Designing a minibinder for an archaeal HTH arsR-type domain-containing protein

Target sequence: MKHKINISQLKKYDINQKIITALADSESRSILFSIIRKGKTATDLSESLKIPLSSVYKKLSDLEDLALILVEKYMISEKGRRFKTYRSRITKAEIIIKKLEPTLRLYGK

Starting minibinder: DEKILKEVKINPEELKSKEDIIQFALEAIESFLEASPGATVEVTASEDDDGDILTVTIEPPKPDFPPNKDKAAEALAALKKLLQ

Folding the sequences together gives this model.
Amino acid sequence: MKHKINISQLKKYDINQKIITALADSESRSILFSIIRKGKTATDLSESLKIPLSSVYKKLSDLEDLALILVEKYMISEKGRRFKTYRSRITKAEIIIKKLEPTLRLYGK
Amino acid sequence: DEKILKEVKINPEELKSKEDIIQFALEAIESFLEASPGATVEVTASEDDDGDILTVTIEPPKPDFPPNKDKAAEALAALKKLLQ
Repeated sequence: MKHKINISQLKKYDINQKIITALADSESRSILFSIIRKGKTATDLSESLKIPLSSVYKKLSDLEDLALILVEKYMISEKGRRFKTYRSRITKAEIIIKKLEPTLRLYGK
Repeated sequence: DEKILKEVKINPEELKSKEDIIQFALEAIESFLEASPGATVEVTASEDDDGDILTVTIEPPKPDFPPNKDKAAEALAALKKLLQ
């Protein structure tokens, strides 16, 4: 996986709105929170969350581009297939609403 | 130990996203209430010089703490009030 958007394009797209849009998506939200305590493979996520595998890969790519997740481990199965586990960089989320002005705050180590 | 990685504010000129954020928080709390008895959702109300502050904190389940249905119901009621 590699980033398709360079730094100048990120400044153009308003990173804040992209984060809000990603977390408004229920599948992305479920993925992000399910890998806070323990890393999981894309197959694990697809099976446990009942999300089509192609959608899981797309959501993982989007979350990684936003620096909300990372690849935790690269592993090889007993059959020789390569796979990755993904881990959330986020440990908790806060939504702060003040004067009807919402702020999303994402915490990590 | 924890530090803020991202902090995002919504531009008022993009009002379509404001209701989406409130809806997102409401949907997240409802999905945790329905799907995960161990999930922690905390709602705190506080006040500063500029008025009321509602904070919704969402954490993965902690094995040592049972869910608190009363706090979840309070969170839902507070969010519904903001939608009015």

Every structure and binding effect described here is a computer prediction, not a measurement.

What happens when the binder takes Ile4 to Leu in strand 1, along with the loop substitutions Ile10 to Leu, Ser36 to Asn and Pro60 to Ile?

Result: Predicted affinity is higher, and this candidate becomes the working design. Leu4 keeps the contacts with target Arg105 and Tyr107. Leu10 adds a backbone hydrogen bond to target Pro102, and Asn36 bonds to the backbone of target Phe33, where serine had no steady partner. Ile60 has the backbone NH that proline lacks and pairs with target Thr91. These bonds plausibly help, though no substitution is isolated.

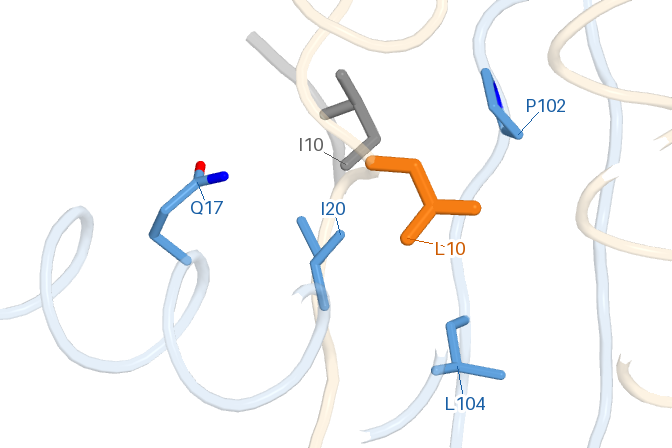
Ile10 to Leu beside target Ile20, Pro102 and Leu104, with the old side chain gray, the new one orange and target residues blue. Here and below, any dashes link polar atoms that lie close in one sampled model; a bond that most other predictions lack is treated as absent in the text.

How does the binder respond to Phe24 to Ile in helix 1?

Result: Predicted affinity is about the same, so phenylalanine stays. Both side chains rest against target Leu23 and Ala24, suggesting that this hydrophobic patch does not require a ring.

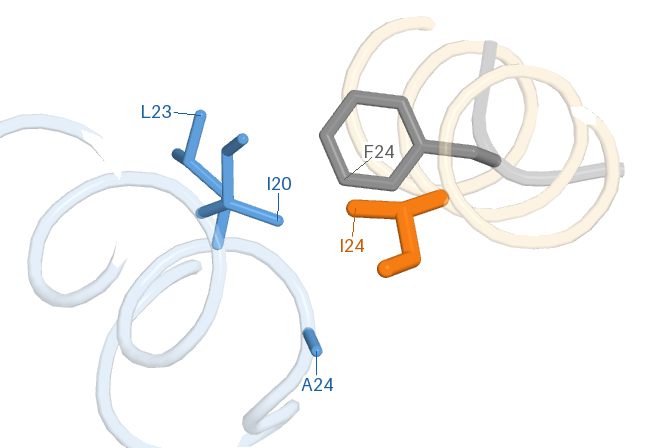
Phe24 to Ile near target Ile20, Leu23 and Ala24.

What about Leu4 to Asn, Glu14 to Arg, Phe24 to Leu and Glu59 to Ala together?

Result: The candidate is dropped, with much lower predicted affinity. No reliable complex is modelled, so its contacts are unknown. Leu4 had lain against target Arg105 and Tyr107, which polar asparagine may cover poorly, but the other substitutions could also be responsible.

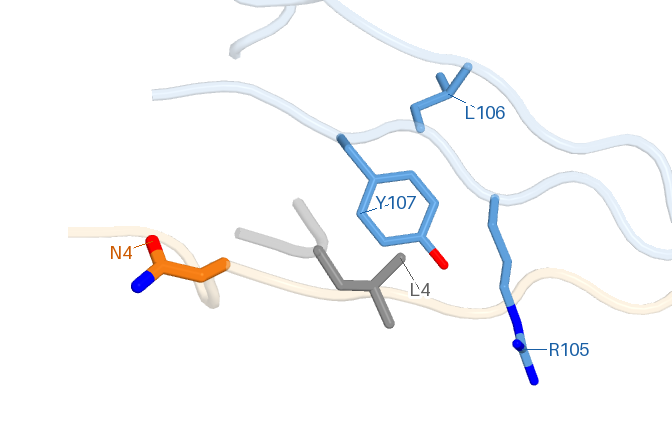
Leu4 to Asn, overlaid on the earlier pose, near target Arg105, Leu106 and Tyr107.

What comes of Ser31 to Tyr in helix 1, with Leu10 to Trp, Leu15 to Val and Asp50 to Trp in the loops?

Result: Predicted affinity is lower, and the working design stands. Tyr31 reaches target Ser30 and Ser34 but gives up serine's hydrogen bond to target Arg29. Trp10 loses target Ile20, which Val15 now touches, and Trp50 forfeits a salt bridge to target Lys98. The added bulk may not repay the lost polar bonds.

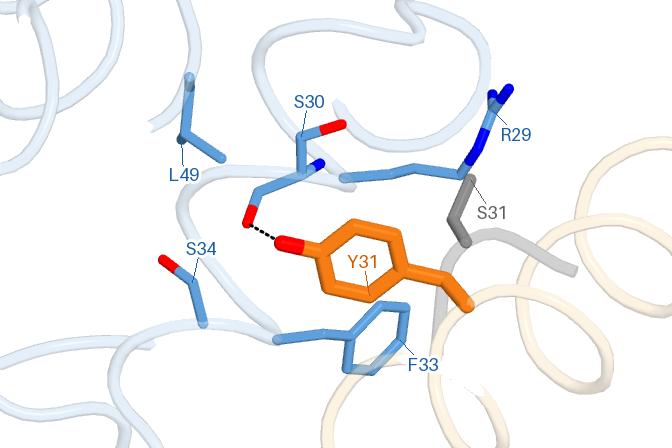
Ser31 to Tyr among target Arg29, Ser30, Phe33 and Ser34.

How do Ala28 to Asp in helix 1, Thr55 to Tyr and Thr57 to Tyr in strand 3, and Ile60 to Phe fare?

Result: Much lower predicted affinity rules this candidate out, and its placement on the target is uncertain. Ala28 had only grazed target Arg29 and Phe33. A charge beside that ring could be costly, as could crowding from the new aromatics.

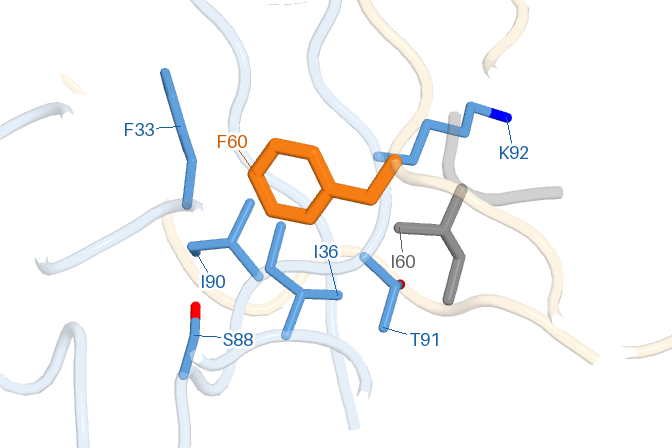
Ile60 to Phe, overlaid on the earlier pose, near target Ile36, Thr91 and Lys92.

What does Ala35 to Glu, in helix 1, do alone?

Result: It gives higher predicted affinity and joins the working design. Like alanine, glutamate touches target Phe33 and Ser34, and it forms no salt bridge, so local contacts do not explain the gain. Farther off, binder Leu10 picks up target Thr103 and Leu104, and binder Glu14 hydrogen-bonds to target Thr21.

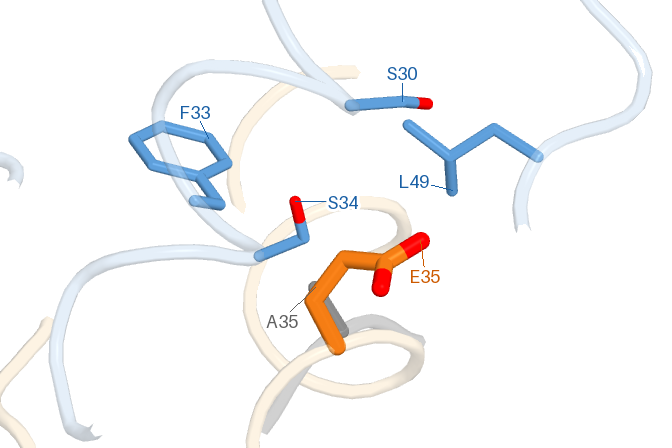
Ala35 to Glu beside target Ser30, Phe33, Ser34 and Leu49.

What follows from Glu7 to Lys, Leu10 to Phe, Phe24 to Leu and Thr57 to Asn?

Result: Predicted affinity is far lower, with no dependable pose, and nothing is kept. Glu7, in strand 1, had formed a salt bridge with target Arg105, which lysine would probably repel. Phenylalanine may also fit poorly where Leu10 nestled between target Ile20 and Leu104.

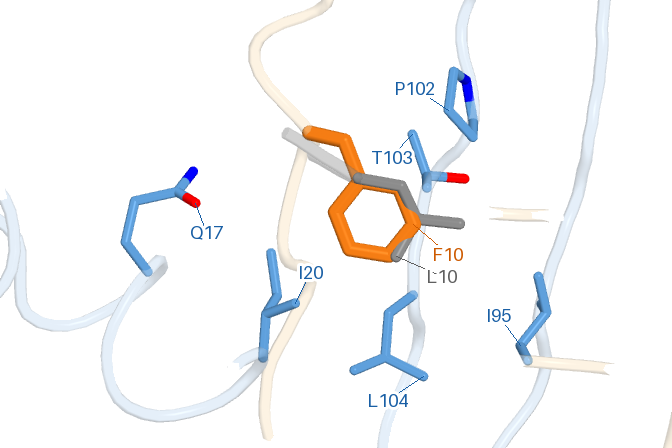
Leu10 to Phe near target Ile20, Pro102, Thr103 and Leu104.

What is the effect of Leu5 to Asn in strand 1?

Result: This substitution alone leaves predicted affinity much lower and is discarded. No convincing complex emerges. Leucine had pressed against target Arg89, Tyr107 and Gly108 while its backbone paired with target Leu106. Asparagine is polar and less suited to strands, so it probably undermines both roles.

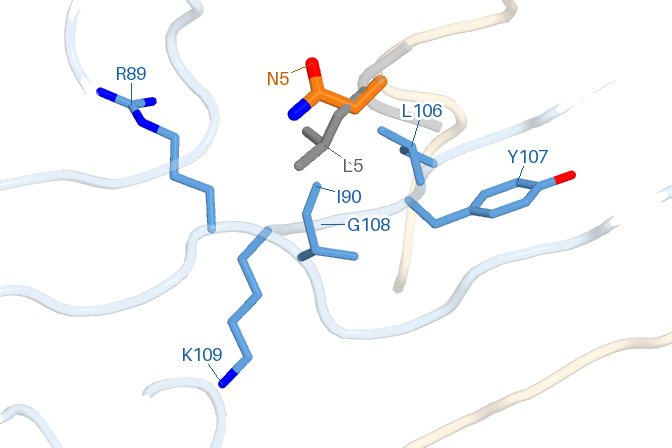
Leu5 to Asn near target Arg89, Leu106, Tyr107 and Gly108.

Where do Lys3 to Glu and Lys6 to Glu in strand 1, Asn11 to Ile in the following loop, and Ile58 to Ala in strand 3 lead?

Result: They lead to lower predicted affinity and are not adopted. Glu6 gains a salt bridge with target Lys12 but loses lysine's side-chain contacts with target Leu66 and Leu106. Ala58 keeps its backbone bond to target Ala93 without isoleucine's packing. Contacts at binder positions 3 and 11 are unchanged, and the cause of the loss is unclear.

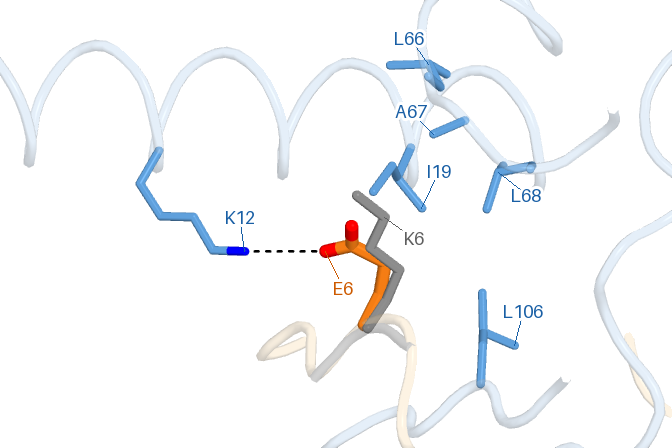
Lys6 to Glu near target Lys12, Ile19, Leu66 and Leu106.

How does Glu35 to Phe compare?

Result: Predicted affinity hardly moves, and glutamate remains. The ring keeps target Phe33 and Ser34 and adds Ser30 and Leu49, to no net benefit. Since such different side chains perform alike, negative charge seems unnecessary here.

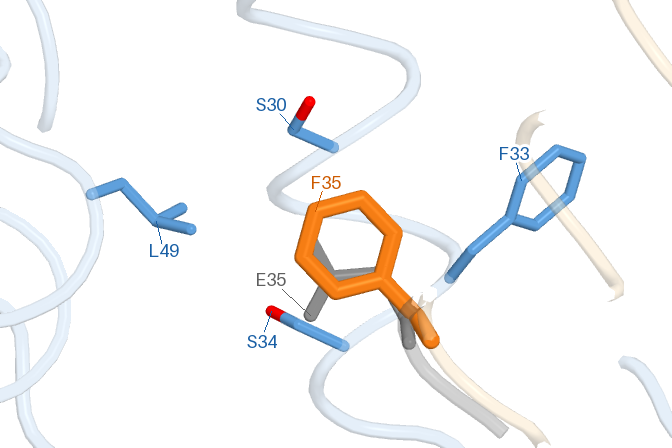
Glu35 to Phe beside target Ser30, Phe33, Ser34 and Leu49.

What happens with Glu14 to Leu, Phe32 to Leu, Val56 to Phe and Ile60 to Phe?

Result: Predicted affinity is much lower, so the candidate is set aside. Leu14 trades the hydrogen bond to target Thr21 for contact with target Ile20, and Leu32, in helix 1, no longer reaches target Ile36. Phe56 preserves strand pairing, but Phe60 loses the backbone bond to target Thr91. A loosened grip around target Ile36 and Thr91 may contribute.

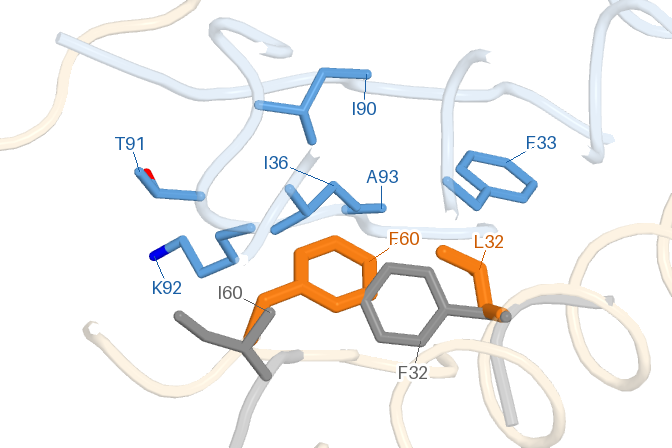
Ile60 to Phe and Phe32 to Leu near target Phe33, Ile36 and Thr91.

And Glu2 to Ala, Lys9 to Leu, Lys18 to His and Asn36 to Asp?

Result: This set also has much lower predicted affinity and is left behind. Without a trustworthy pose, only the old contacts offer clues. Alanine cannot reproduce a side-chain bond from Glu2 to target Thr91, and aspartate lacks the donor that Asn36 probably offered the backbone of target Phe33. Leu9 also removes a positive charge near target Glu101.

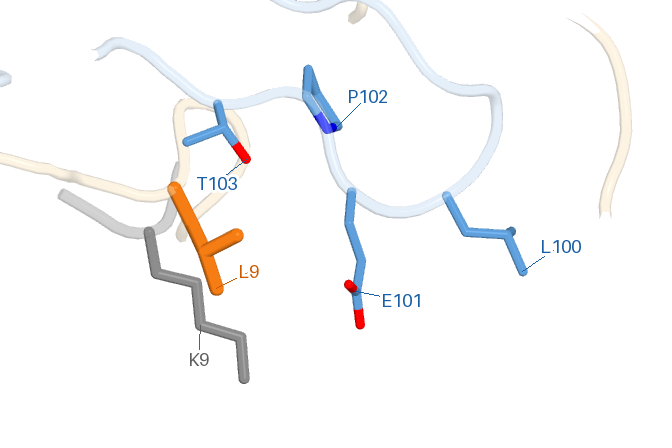
Lys9 to Leu near target Leu100, Glu101, Pro102 and Thr103.

What does Glu2 to Trp do near the binder's N terminus?

Result: Predicted affinity is lower, and Glu2 stays. Tryptophan retains a hydrogen bond to target Thr91 and adds contact with target Lys92, Tyr107 and Lys109. An acid may simply suit these lysines better, although contacts elsewhere shift too.

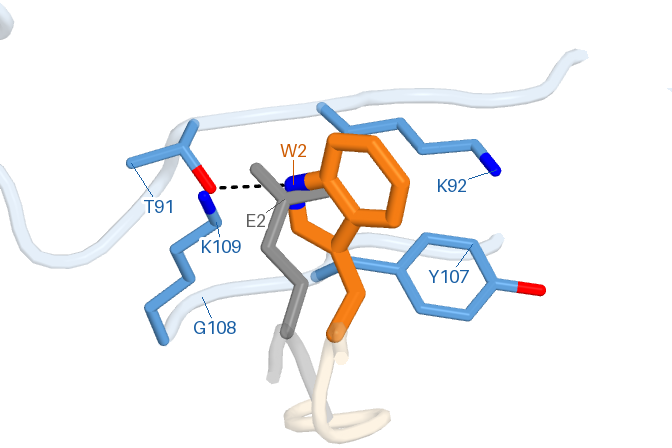
Glu2 to Trp among target Thr91, Lys92, Tyr107 and Lys109.

How do Glu2 to Gln, Ser31 to Gln, Asp52 to Tyr and Glu59 to Leu work together?

Result: The working design holds, as their predicted affinity is far lower. Gln31 adds hydrogen bonds to target Ser26, Arg29 and Ser30, while Tyr52, in strand 3, only brushes the target. The other changes also remove acids: all of Glu2, Asp52 and Glu59 lay near target Lys92 or Lys98, so weaker charge attraction is a possible cause.

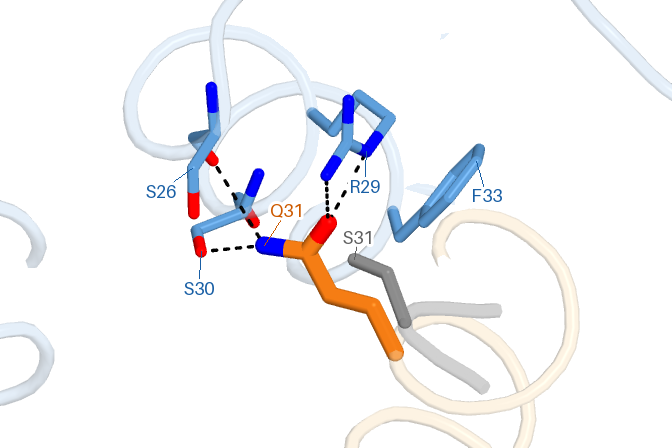
Ser31 to Gln near target Ser26, Arg29, Ser30 and Phe33.

What about Glu59 to Leu by itself, in strand 3?

Result: Lower predicted affinity keeps it out. Leucine touches target Lys92 just as glutamate did, but cannot complement its charge. That may matter even though Glu59 showed no salt bridge.

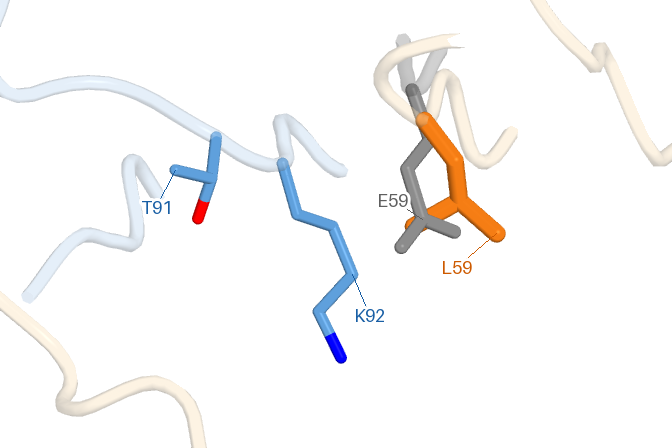
Glu59 to Leu beside target Thr91 and Lys92.

What comes of Lys6 to Glu and Ile58 to Ala, combined with Lys18 to Arg and Ala28 to Val in helix 1?

Result: Predicted affinity is much higher, and all are carried forward. Val28 fits against target Arg29, Phe33 and Ile95, where alanine made little contact. Glu6 again bridges to target Lys12, Ala58 keeps only its backbone bond, and Arg18 has less contact with target Ile97 than lysine did. Glu6 and Ala58 also appeared in a candidate that fared worse, so hydrophobic filling by Val28 is an appealing explanation, though it is untested alone.

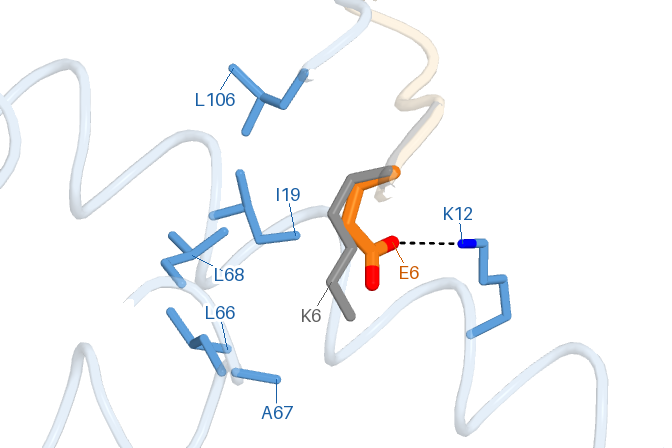
Lys6 to Glu beside target Lys12, Ile19 and Leu106.

That candidate is the best overall, with much higher predicted affinity than the starting design.

Final minibinder: DEKLLEEVKLNPEELKSREDIIQFALEVIESFLEENPGATVEVTASEDDDGDILTVTAEIPKPDFPPNKDKAAEALAALKKLLQ

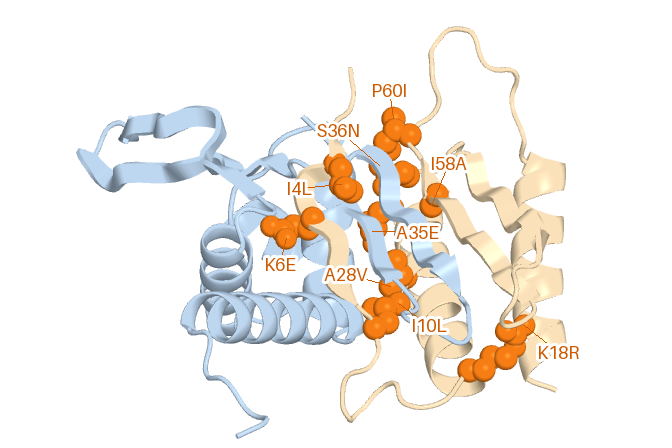
The final complex, with the target pale blue, the binder pale orange and side chains that differ from the start as orange spheres.

What does this target want from a binder?

The predictions favor backbone pairing along two target strands. Binder residues 3 to 10 run along target Pro102 to Gly108, and binder residues 54 to 60 along target Thr91 to Ile97. Hydrophobic side chains support this pairing, most clearly binder Leu5, with Leu10 and Ile60 at the ends. Between the strands, the binder's helix supplies Val28 and Phe32 against target Phe33 and its neighbors, while position 24 accepts phenylalanine or isoleucine and position 35 glutamate or phenylalanine.

The models also favor keeping binder Glu2 and Glu59 near target Lys92, and the best design pairs Glu6 and Glu7 with target Lys12 and Arg105. They argue against asparagine at binder position 5, against removing those acids and, less certainly, against aromatics at positions 10 and 60. Extra contact from a larger side chain does not by itself mean higher predicted affinity.